Researcher: The target is a thioesterase superfamily protein from Candidatus Jorgensenbacteria.

Target sequence: MKVVVDGSDIDEYCHKNYKAYPRLFEPAQDAFMNERGIGFAAIEQLFGLRSPVKLMEVAYHQELREGDEVEITTEVSVGNTSITYYQAATKDGVVAAEMKLVVVLTTSEGPARIPDEIRAKLK

Starting minibinder: GEFSEEELERFMDLLAEFMDENFKEPVTGGSMIMRMDPDVVTIRMSLLSDNKPLATLFGIMTRVNGKIRYLFYMKDPDGNIVKEKEQ

Structure prediction before any mutation:
Amino acid sequence: MKVVVDGSDIDEYCHKNYKAYPRLFEPAQDAFMNERGIGFAAIEQLFGLRSPVKLMEVAYHQELREGDEVEITTEVSVGNTSITYYQAATKDGVVAAEMKLVVVLTTSEGPARIPDEIRAKLK
Amino acid sequence: GEFSEEELERFMDLLAEFMDENFKEPVTGGSMIMRMDPDVVTIRMSLLSDNKPLATLFGIMTRVNGKIRYLFYMKDPDGNIVKEKEQ
Repeated sequence: MKVVVDGSDIDEYCHKNYKAYPRLFEPAQDAFMNERGIGFAAIEQLFGLRSPVKLMEVAYHQELREGDEVEITTEVSVGNTSITYYQAATKDGVVAAEMKLVVVLTTSEGPARIPDEIRAKLK
Repeated sequence: GEFSEEELERFMDLLAEFMDENFKEPVTGGSMIMRMDPDVVTIRMSLLSDNKPLATLFGIMTRVNGKIRYLFYMKDPDGNIVKEKEQ
């Protein structure tokens, strides 16, 4: 998926704008899930589940600036109660950033087993 | 028990202050790991200068009895704690 870097310059460490890299990767997460009919709105509305973030890992290799065009690749794995995104942003054939994002499906009682319908759409 | 977006922003602002107070070398790369549990958020930042390890920063935000506590510390490349701050 092609994405243009938006907003302020993204620095090499998240503490100045910790939302910049999750924001960069989110459209590709949404696209991946929406193509399969299991976007976050559908998960909540059809299954009564929330999907809070449990773990976020980001690696920074090269500076990205507003207006840079990057190719985002997305791979997804499914655990018992979790969905894991593995993503990379490539600029001019070089990986500039990588993200691993783990979300856990939950009810008010805690983590919930991923419904078979969702699991099937991710295989 | 989850932390709000405002609480997470406050945590990250405090981490940035800790970093600015104790670290003035240029950073050319790195990584961040953030784990979010209902009563604990942890962050680990590995910092590189010219692809060499420079430092590792740690932040811990906990909720105990409705009160939020913050702990920050920094390790040198050998794994020794060289700075810390509790709030």

Modeller: All the structures and binding effects discussed here are computed, not measured.

Researcher: What do E5I, E9R and A16S do in the binder's first helix?

Modeller: Predicted affinity is about the same, so the starting design remains our template. Both glutamates give up salt bridges with the target's K19, and position 16 goes from resting against the target's H15 to grazing K16, Y18 and K19. A new bridge from the binder's D20 to the target's K16 may compensate.

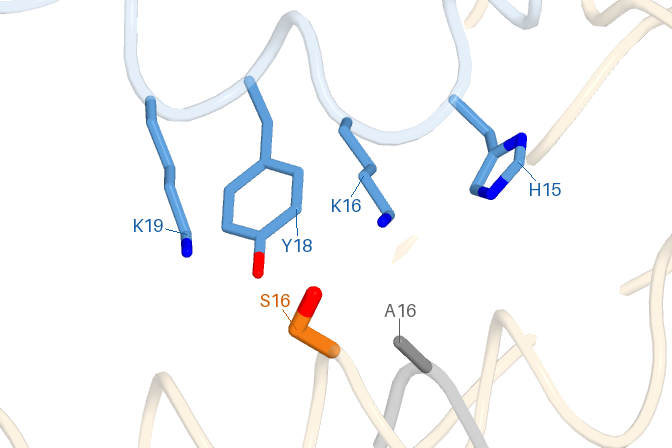
A16S near the target's H15, K16, Y18 and K19, with the old side chain gray, the new one orange and target residues blue. Throughout, dashed lines are the polar contacts of just the one model drawn; only those that persist from model to model count as bonds in the text.

Researcher: How about E2H, I33L and M45L?

Modeller: Computed binding holds level, and the template stays. Position 2 loses only a faint contact. Leucine 33 keeps isoleucine's contact with the target's E57 and adds L55, while leucine 45 settles against the target's H15. Both swaps preserve hydrophobic character, which may explain the tolerance.

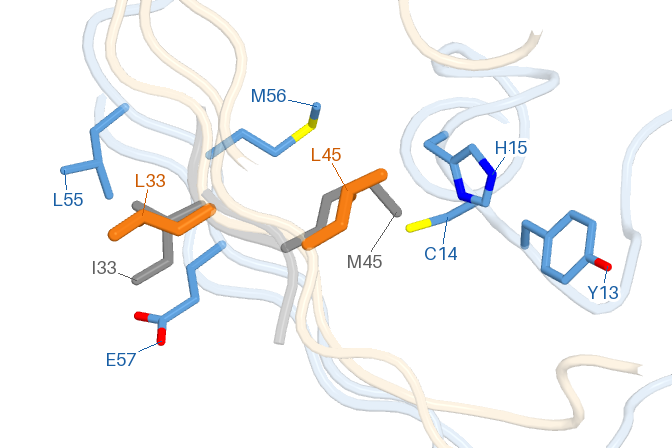
I33L and M45L with the target's H15, L55 and E57.

Researcher: And E9R with R35S?

Modeller: There is no real predicted change, so neither is kept. The binder's R35 lay against the target's L55, close to the like-charged K54. Serine removes that repulsion but also most of the packing, and R9 again loses the bridge to the target's K19.

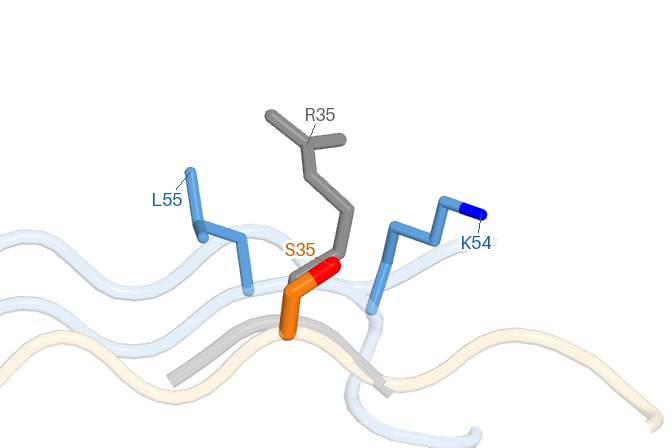
R35S beside the target's K54 and L55.

Researcher: What happens with L8M, G30A and L47M?

Modeller: This mutant is computed to be neutral and is set aside. Alanine 30 keeps glycine's backbone hydrogen bond to the target's Y60 and adds some packing there, so a methyl group seems to fit. Neither new methionine makes lasting contact with the target.

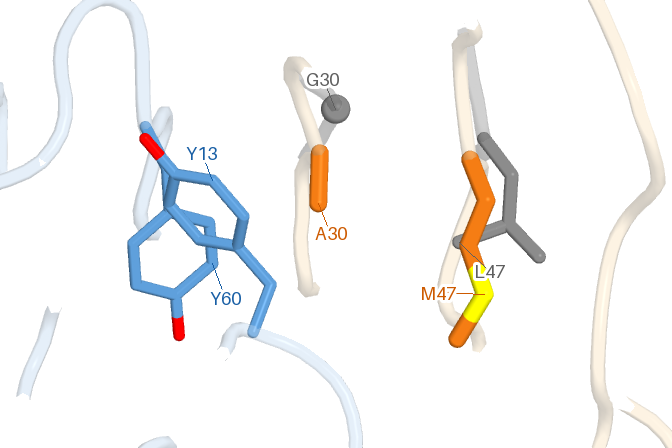
G30A and L47M with the target's Y13 and Y60.

Researcher: What about M32K, I33L and R35M, in the binder's first strand?

Modeller: They are computed to be unfavorable and are dropped. The binder's positions 30, 32, 34 and 36 made backbone hydrogen bonds with the target's Y60, V58, M56 and K54, as paired strands do in a sheet. Now the strand slips, and 29, 31, 33 and 35 take over. M32 lay against the target's C14 and M56, whereas lysine bridges to E57. Its charge may encourage the slip, though it isn't tested alone.

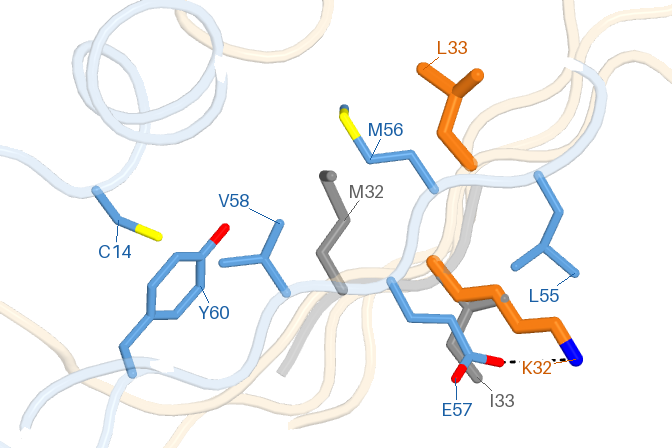
M32K and I33L along the target's L55, M56, E57 and V58.

Researcher: What comes of M34N, M36E and D37Y?

Modeller: A large predicted loss, so the template stands. The methionines rested against the target's M56 and V53, and D37 formed a salt bridge with its K54. The mutant cannot be placed reliably, so its contacts are unknown. Putting polar groups at both hydrophobic positions plausibly undermines the strand pairing.

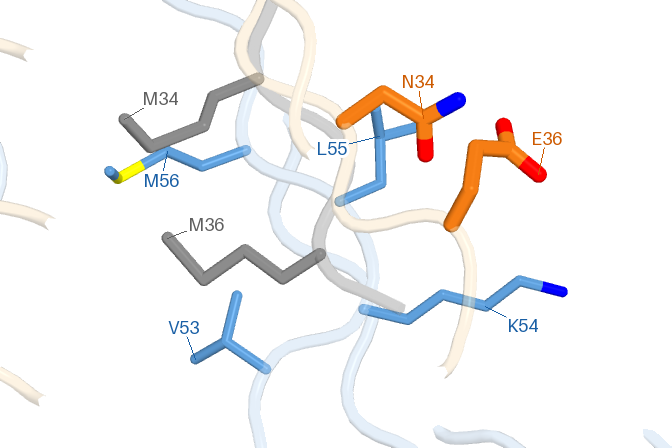
M34N and M36E with the target's V53, K54, L55 and M56.

Researcher: How do M12I, M32F and D37S fare?

Modeller: Computed binding is essentially unchanged, and none is adopted. Isoleucine 12 meets the target's Y18 as methionine did. Phenylalanine 32 preserves the old contacts and also reaches Y18. Serine 37 gives up the bridge to the target's K54, which therefore looks dispensable here.

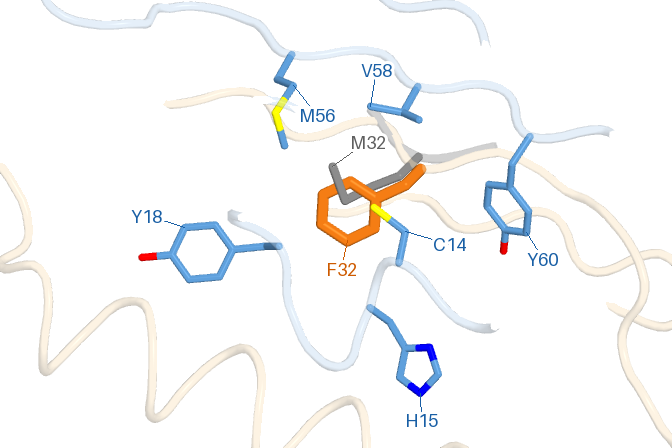
M32F among the target's C14, Y18, M56 and V58.

Researcher: And F23L together with M36F?

Modeller: Predicted affinity is higher, and this becomes the template. Phenylalanine 36 retains methionine's contact with the target's V53 and the backbone bond to K54, and now also lies against K54. A flat ring can cover the nonpolar part of a lysine, which may help. Position 23 stays off the target, but an indirect contribution remains possible.

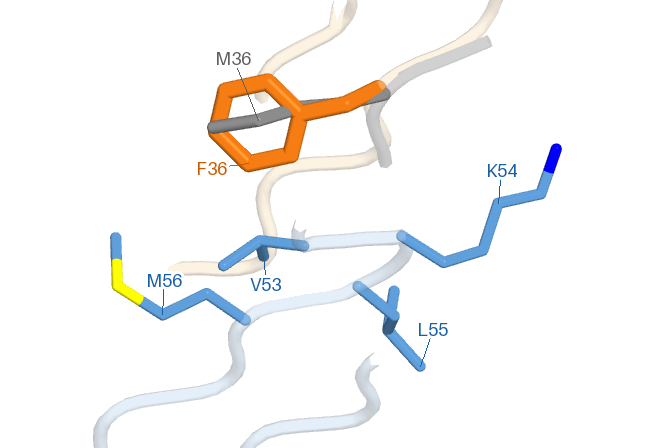
M36F beside the target's V53 and K54.

Researcher: What do S31F and K85S do to that template?

Modeller: The mutant is predicted to bind about equally, and is not retained. Serine 31 touched the target's A59, while phenylalanine spreads across E57, V58 and A59. Position 85 is away from the interface. The wider coverage brings no evident benefit.

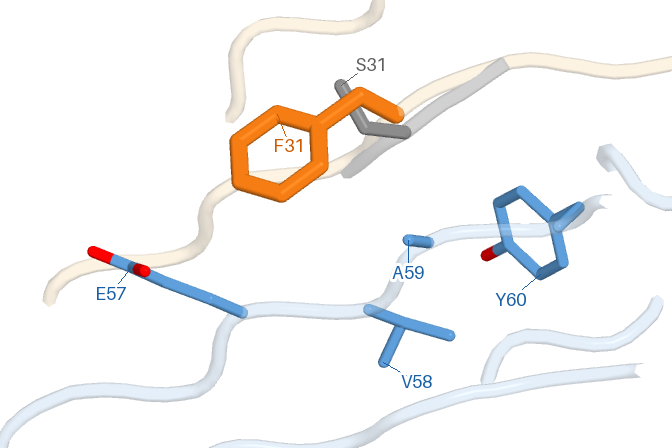
S31F over the target's E57, V58 and A59.

Researcher: How about M12T and F36Y?

Modeller: Neither a gain nor a loss is predicted, so the template is unchanged. Threonine 12 trades packing against the target's Y18 for a hydrogen bond. Tyrosine 36 keeps phenylalanine's contacts and adds a hydrogen bond to the target's K54. Such bonds may gain little because they replace bonds to water.

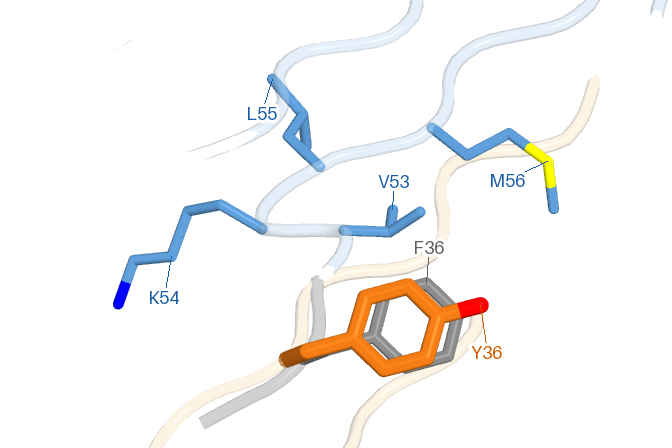
F36Y next to the target's V53 and K54.

Researcher: What about E9D and M12E?

Modeller: Predicted affinity stays level, and both are left behind. The shorter aspartate still bridges to the target's K19. Glutamate 12 lies against the target's Y18, as methionine did, and against K19, whose positive charge may help accommodate it.

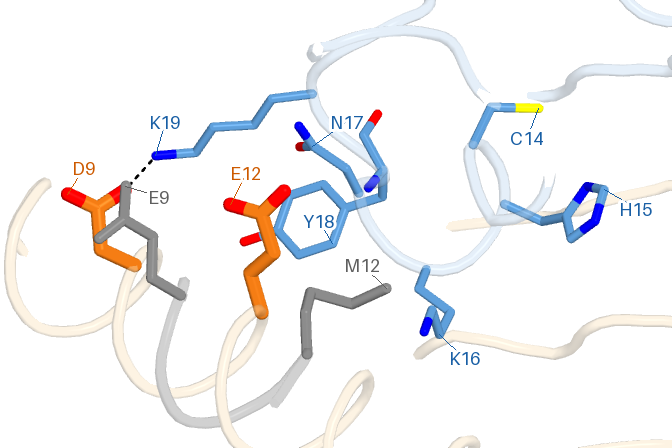
M12E and E9D near the target's Y18 and K19.

Researcher: And A16L, M32S and D37N?

Modeller: They are computed to be neutral, so we keep the template. Leucine 16 reaches the target's K16, which alanine did not. Asparagine 37 turns the salt bridge with the target's K54 into a hydrogen bond. Serine 32 loses packing against the target's V58 but keeps the backbone bond, suggesting that this position need not be hydrophobic.

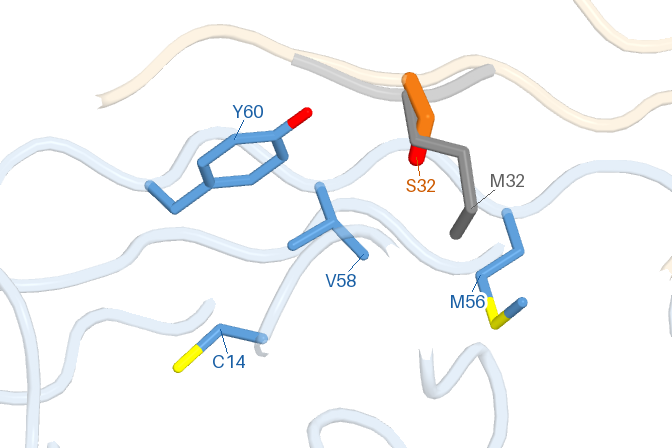
M32S with the target's M56, V58 and Y60.

Researcher: What happens with M12Q, P26K and G29S?

Modeller: Computed binding goes up, and this mutant is the new template. Where methionine simply leaned on the target's Y18, glutamine touches N17 and Y18 and hydrogen bonds to the backbone of K16 and Y18. Lysine 26 brings a previously unengaged loop position into a salt bridge with the target's E63, despite nearby R65. Serine 29 meets the target's H61, whereas glycine only skimmed Y13 and Y60. Any of these could contribute.

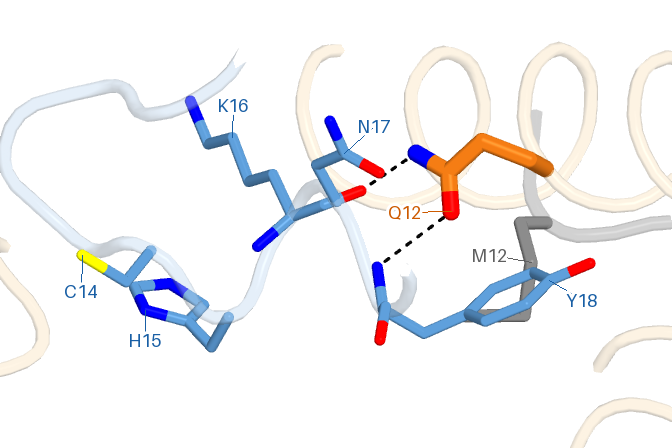
M12Q beside the target's K16, N17 and Y18.

Researcher: What do E9D, Q12M and M74K do?

Modeller: Computed binding hardly moves, and the template holds. Aspartate 9 only brushes the target's K19 this time, and position 74 stays clear of the target. Methionine 12 gives up glutamine's hydrogen bonds but still touches the target's Y18. The binder's K26 also loses its salt bridge.

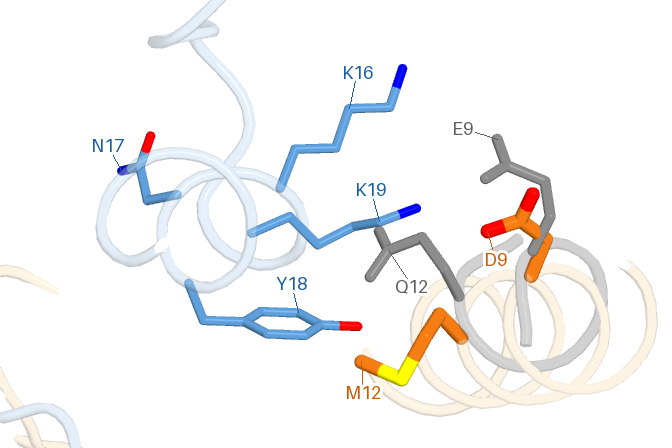
Q12M and E9D with the target's K16, N17, Y18 and K19.

Researcher: And Q12M paired with M45L?

Modeller: Predicted affinity is about equal, so neither carries forward. Leucine 45 loosens methionine's contact with the target's H15. Glutamine's hydrogen bonds and the K26 bridge both disappear again, so neither seems essential to the template's predicted advantage.

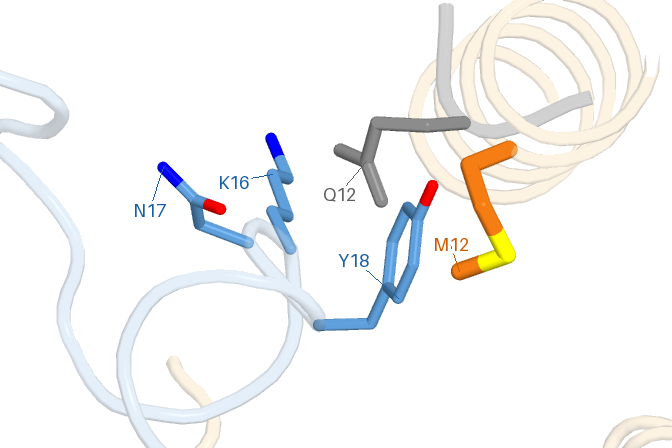
Q12M near the target's K16, N17 and Y18.

Researcher: How do L15F and S31F fare?

Modeller: No meaningful change is predicted, and the template remains. Phenylalanine 15 presses against the target's Y18, which leucine only grazed, and phenylalanine 31 again covers the target's E57 to A59. The binder's Q12 loses its hold on the target's K16 and N17, so the contacts may simply be traded.

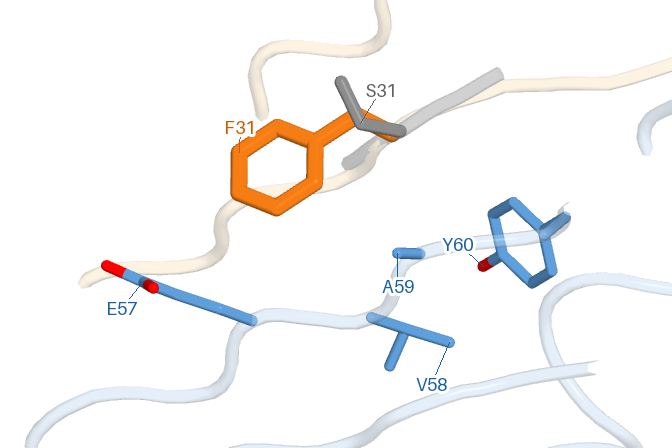
S31F along the target's E57, V58, A59 and Y60.

Researcher: What about V27D, T28Y and M45T?

Modeller: This mutant is predicted to bind worse and is discarded. The binder's V27 and M45 both lay against the target's H15. Aspartate 27 instead sits near the target's E63, another negative charge, and threonine 45 just grazes Y60. Tyrosine 28 moves in against H15, while the binder's K26 and S29 lose their partners. Repulsion and disturbed packing are both plausible causes.

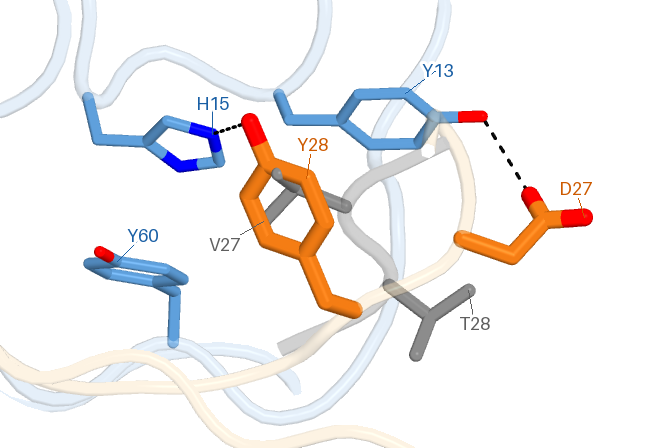
T28Y and V27D with the target's Y13, H15 and Y60.

Researcher: And Q12D, G30P and L47F?

Modeller: Predicted affinity is lower, so these are dropped. Aspartate 12 loses glutamine's hydrogen bonds and scarcely reaches the target's Y18 and K19. Position 47 loses a faint contact with the target's Y60. Proline 30 keeps a backbone bond to Y60, but its rigid ring and missing amide hydrogen may distort the strand. The binder's K26, S29 and M34 all lose contacts, consistent with that inference.

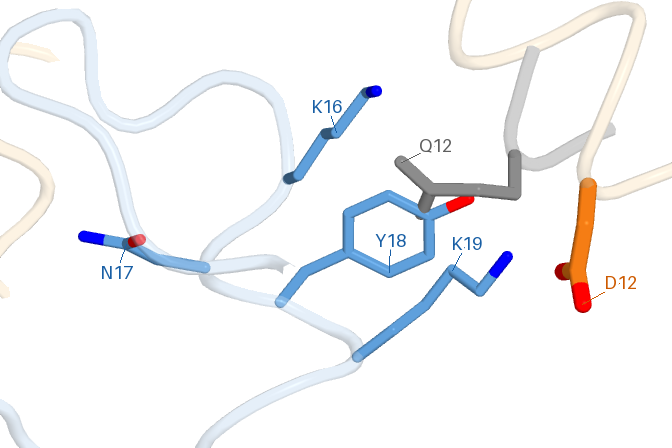
Q12D near the target's K16, N17, Y18 and K19.

Researcher: What comes of Q12E, M32Q and F36H?

Modeller: They are computed to be neutral, leaving the template in place. Glutamate 12 stays against the target's Y18. Glutamine 32 gives up methionine's packing with the target's Y21 and M56 but hydrogen bonds to Y18 and Y60. Histidine 36 preserves the ring contacts with the target's V53 and K54. Both strand positions keep their backbone bonds, which may explain the tolerance.

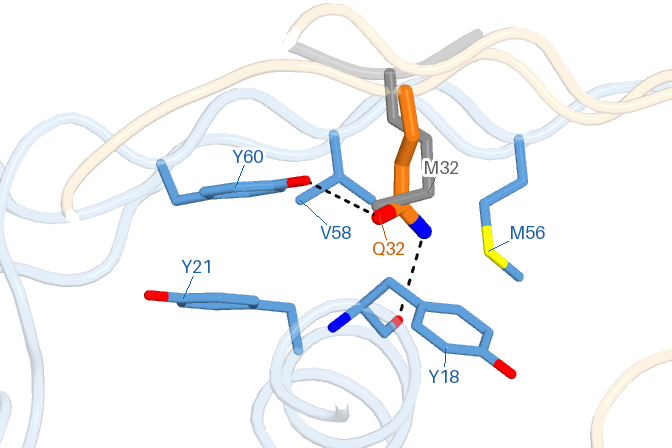
M32Q among the target's Y18, Y21, M56, V58 and Y60.

Researcher: Which design is best overall, and what does this target want?

Modeller: The best carries M12Q, F23L, P26K, G29S and M36F, a large predicted gain over the start.

Final sequence: GEFSEEELERFQDLLAEFMDENLKEKVTSGSMIMRFDPDVVTIRMSLLSDNKPLATLFGIMTRVNGKIRYLFYMKDPDGNIVKEKEQ

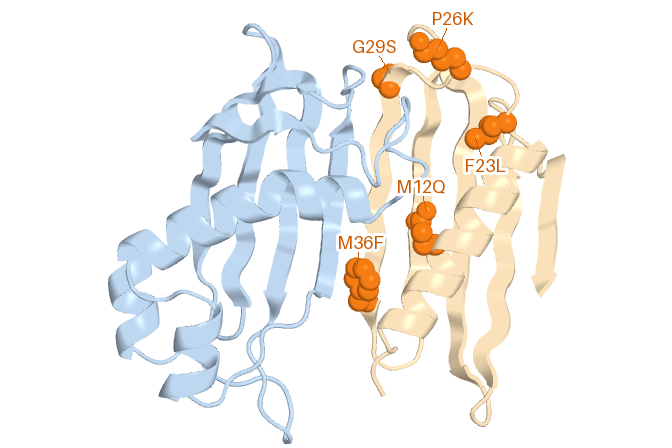
The final complex, with the target pale blue, the binder pale orange and side chains that differ from the start as orange spheres.

Modeller: The predictions favor a binder strand whose positions 30, 32, 34 and 36 pair with the target's Y60, V58, M56 and K54. They support a small residue at 30, hydrophobic methionine at 34 and a ring at 36, while 32 accepts hydrophobic or uncharged polar side chains.

Beside that strand, they favor nonpolar contact with the target's H15 from binder positions 27 and 45, and a side chain at 12 that reaches the target's Y18. Serine 29 and lysine 26 accompany a predicted gain, though individual salt bridges look expendable.

The mutations to be wary of are lysine at 32, proline at 30, aspartate at 27 and the combination of asparagine at 34 with glutamate at 36. Each appears in a predicted loss, always alongside other changes.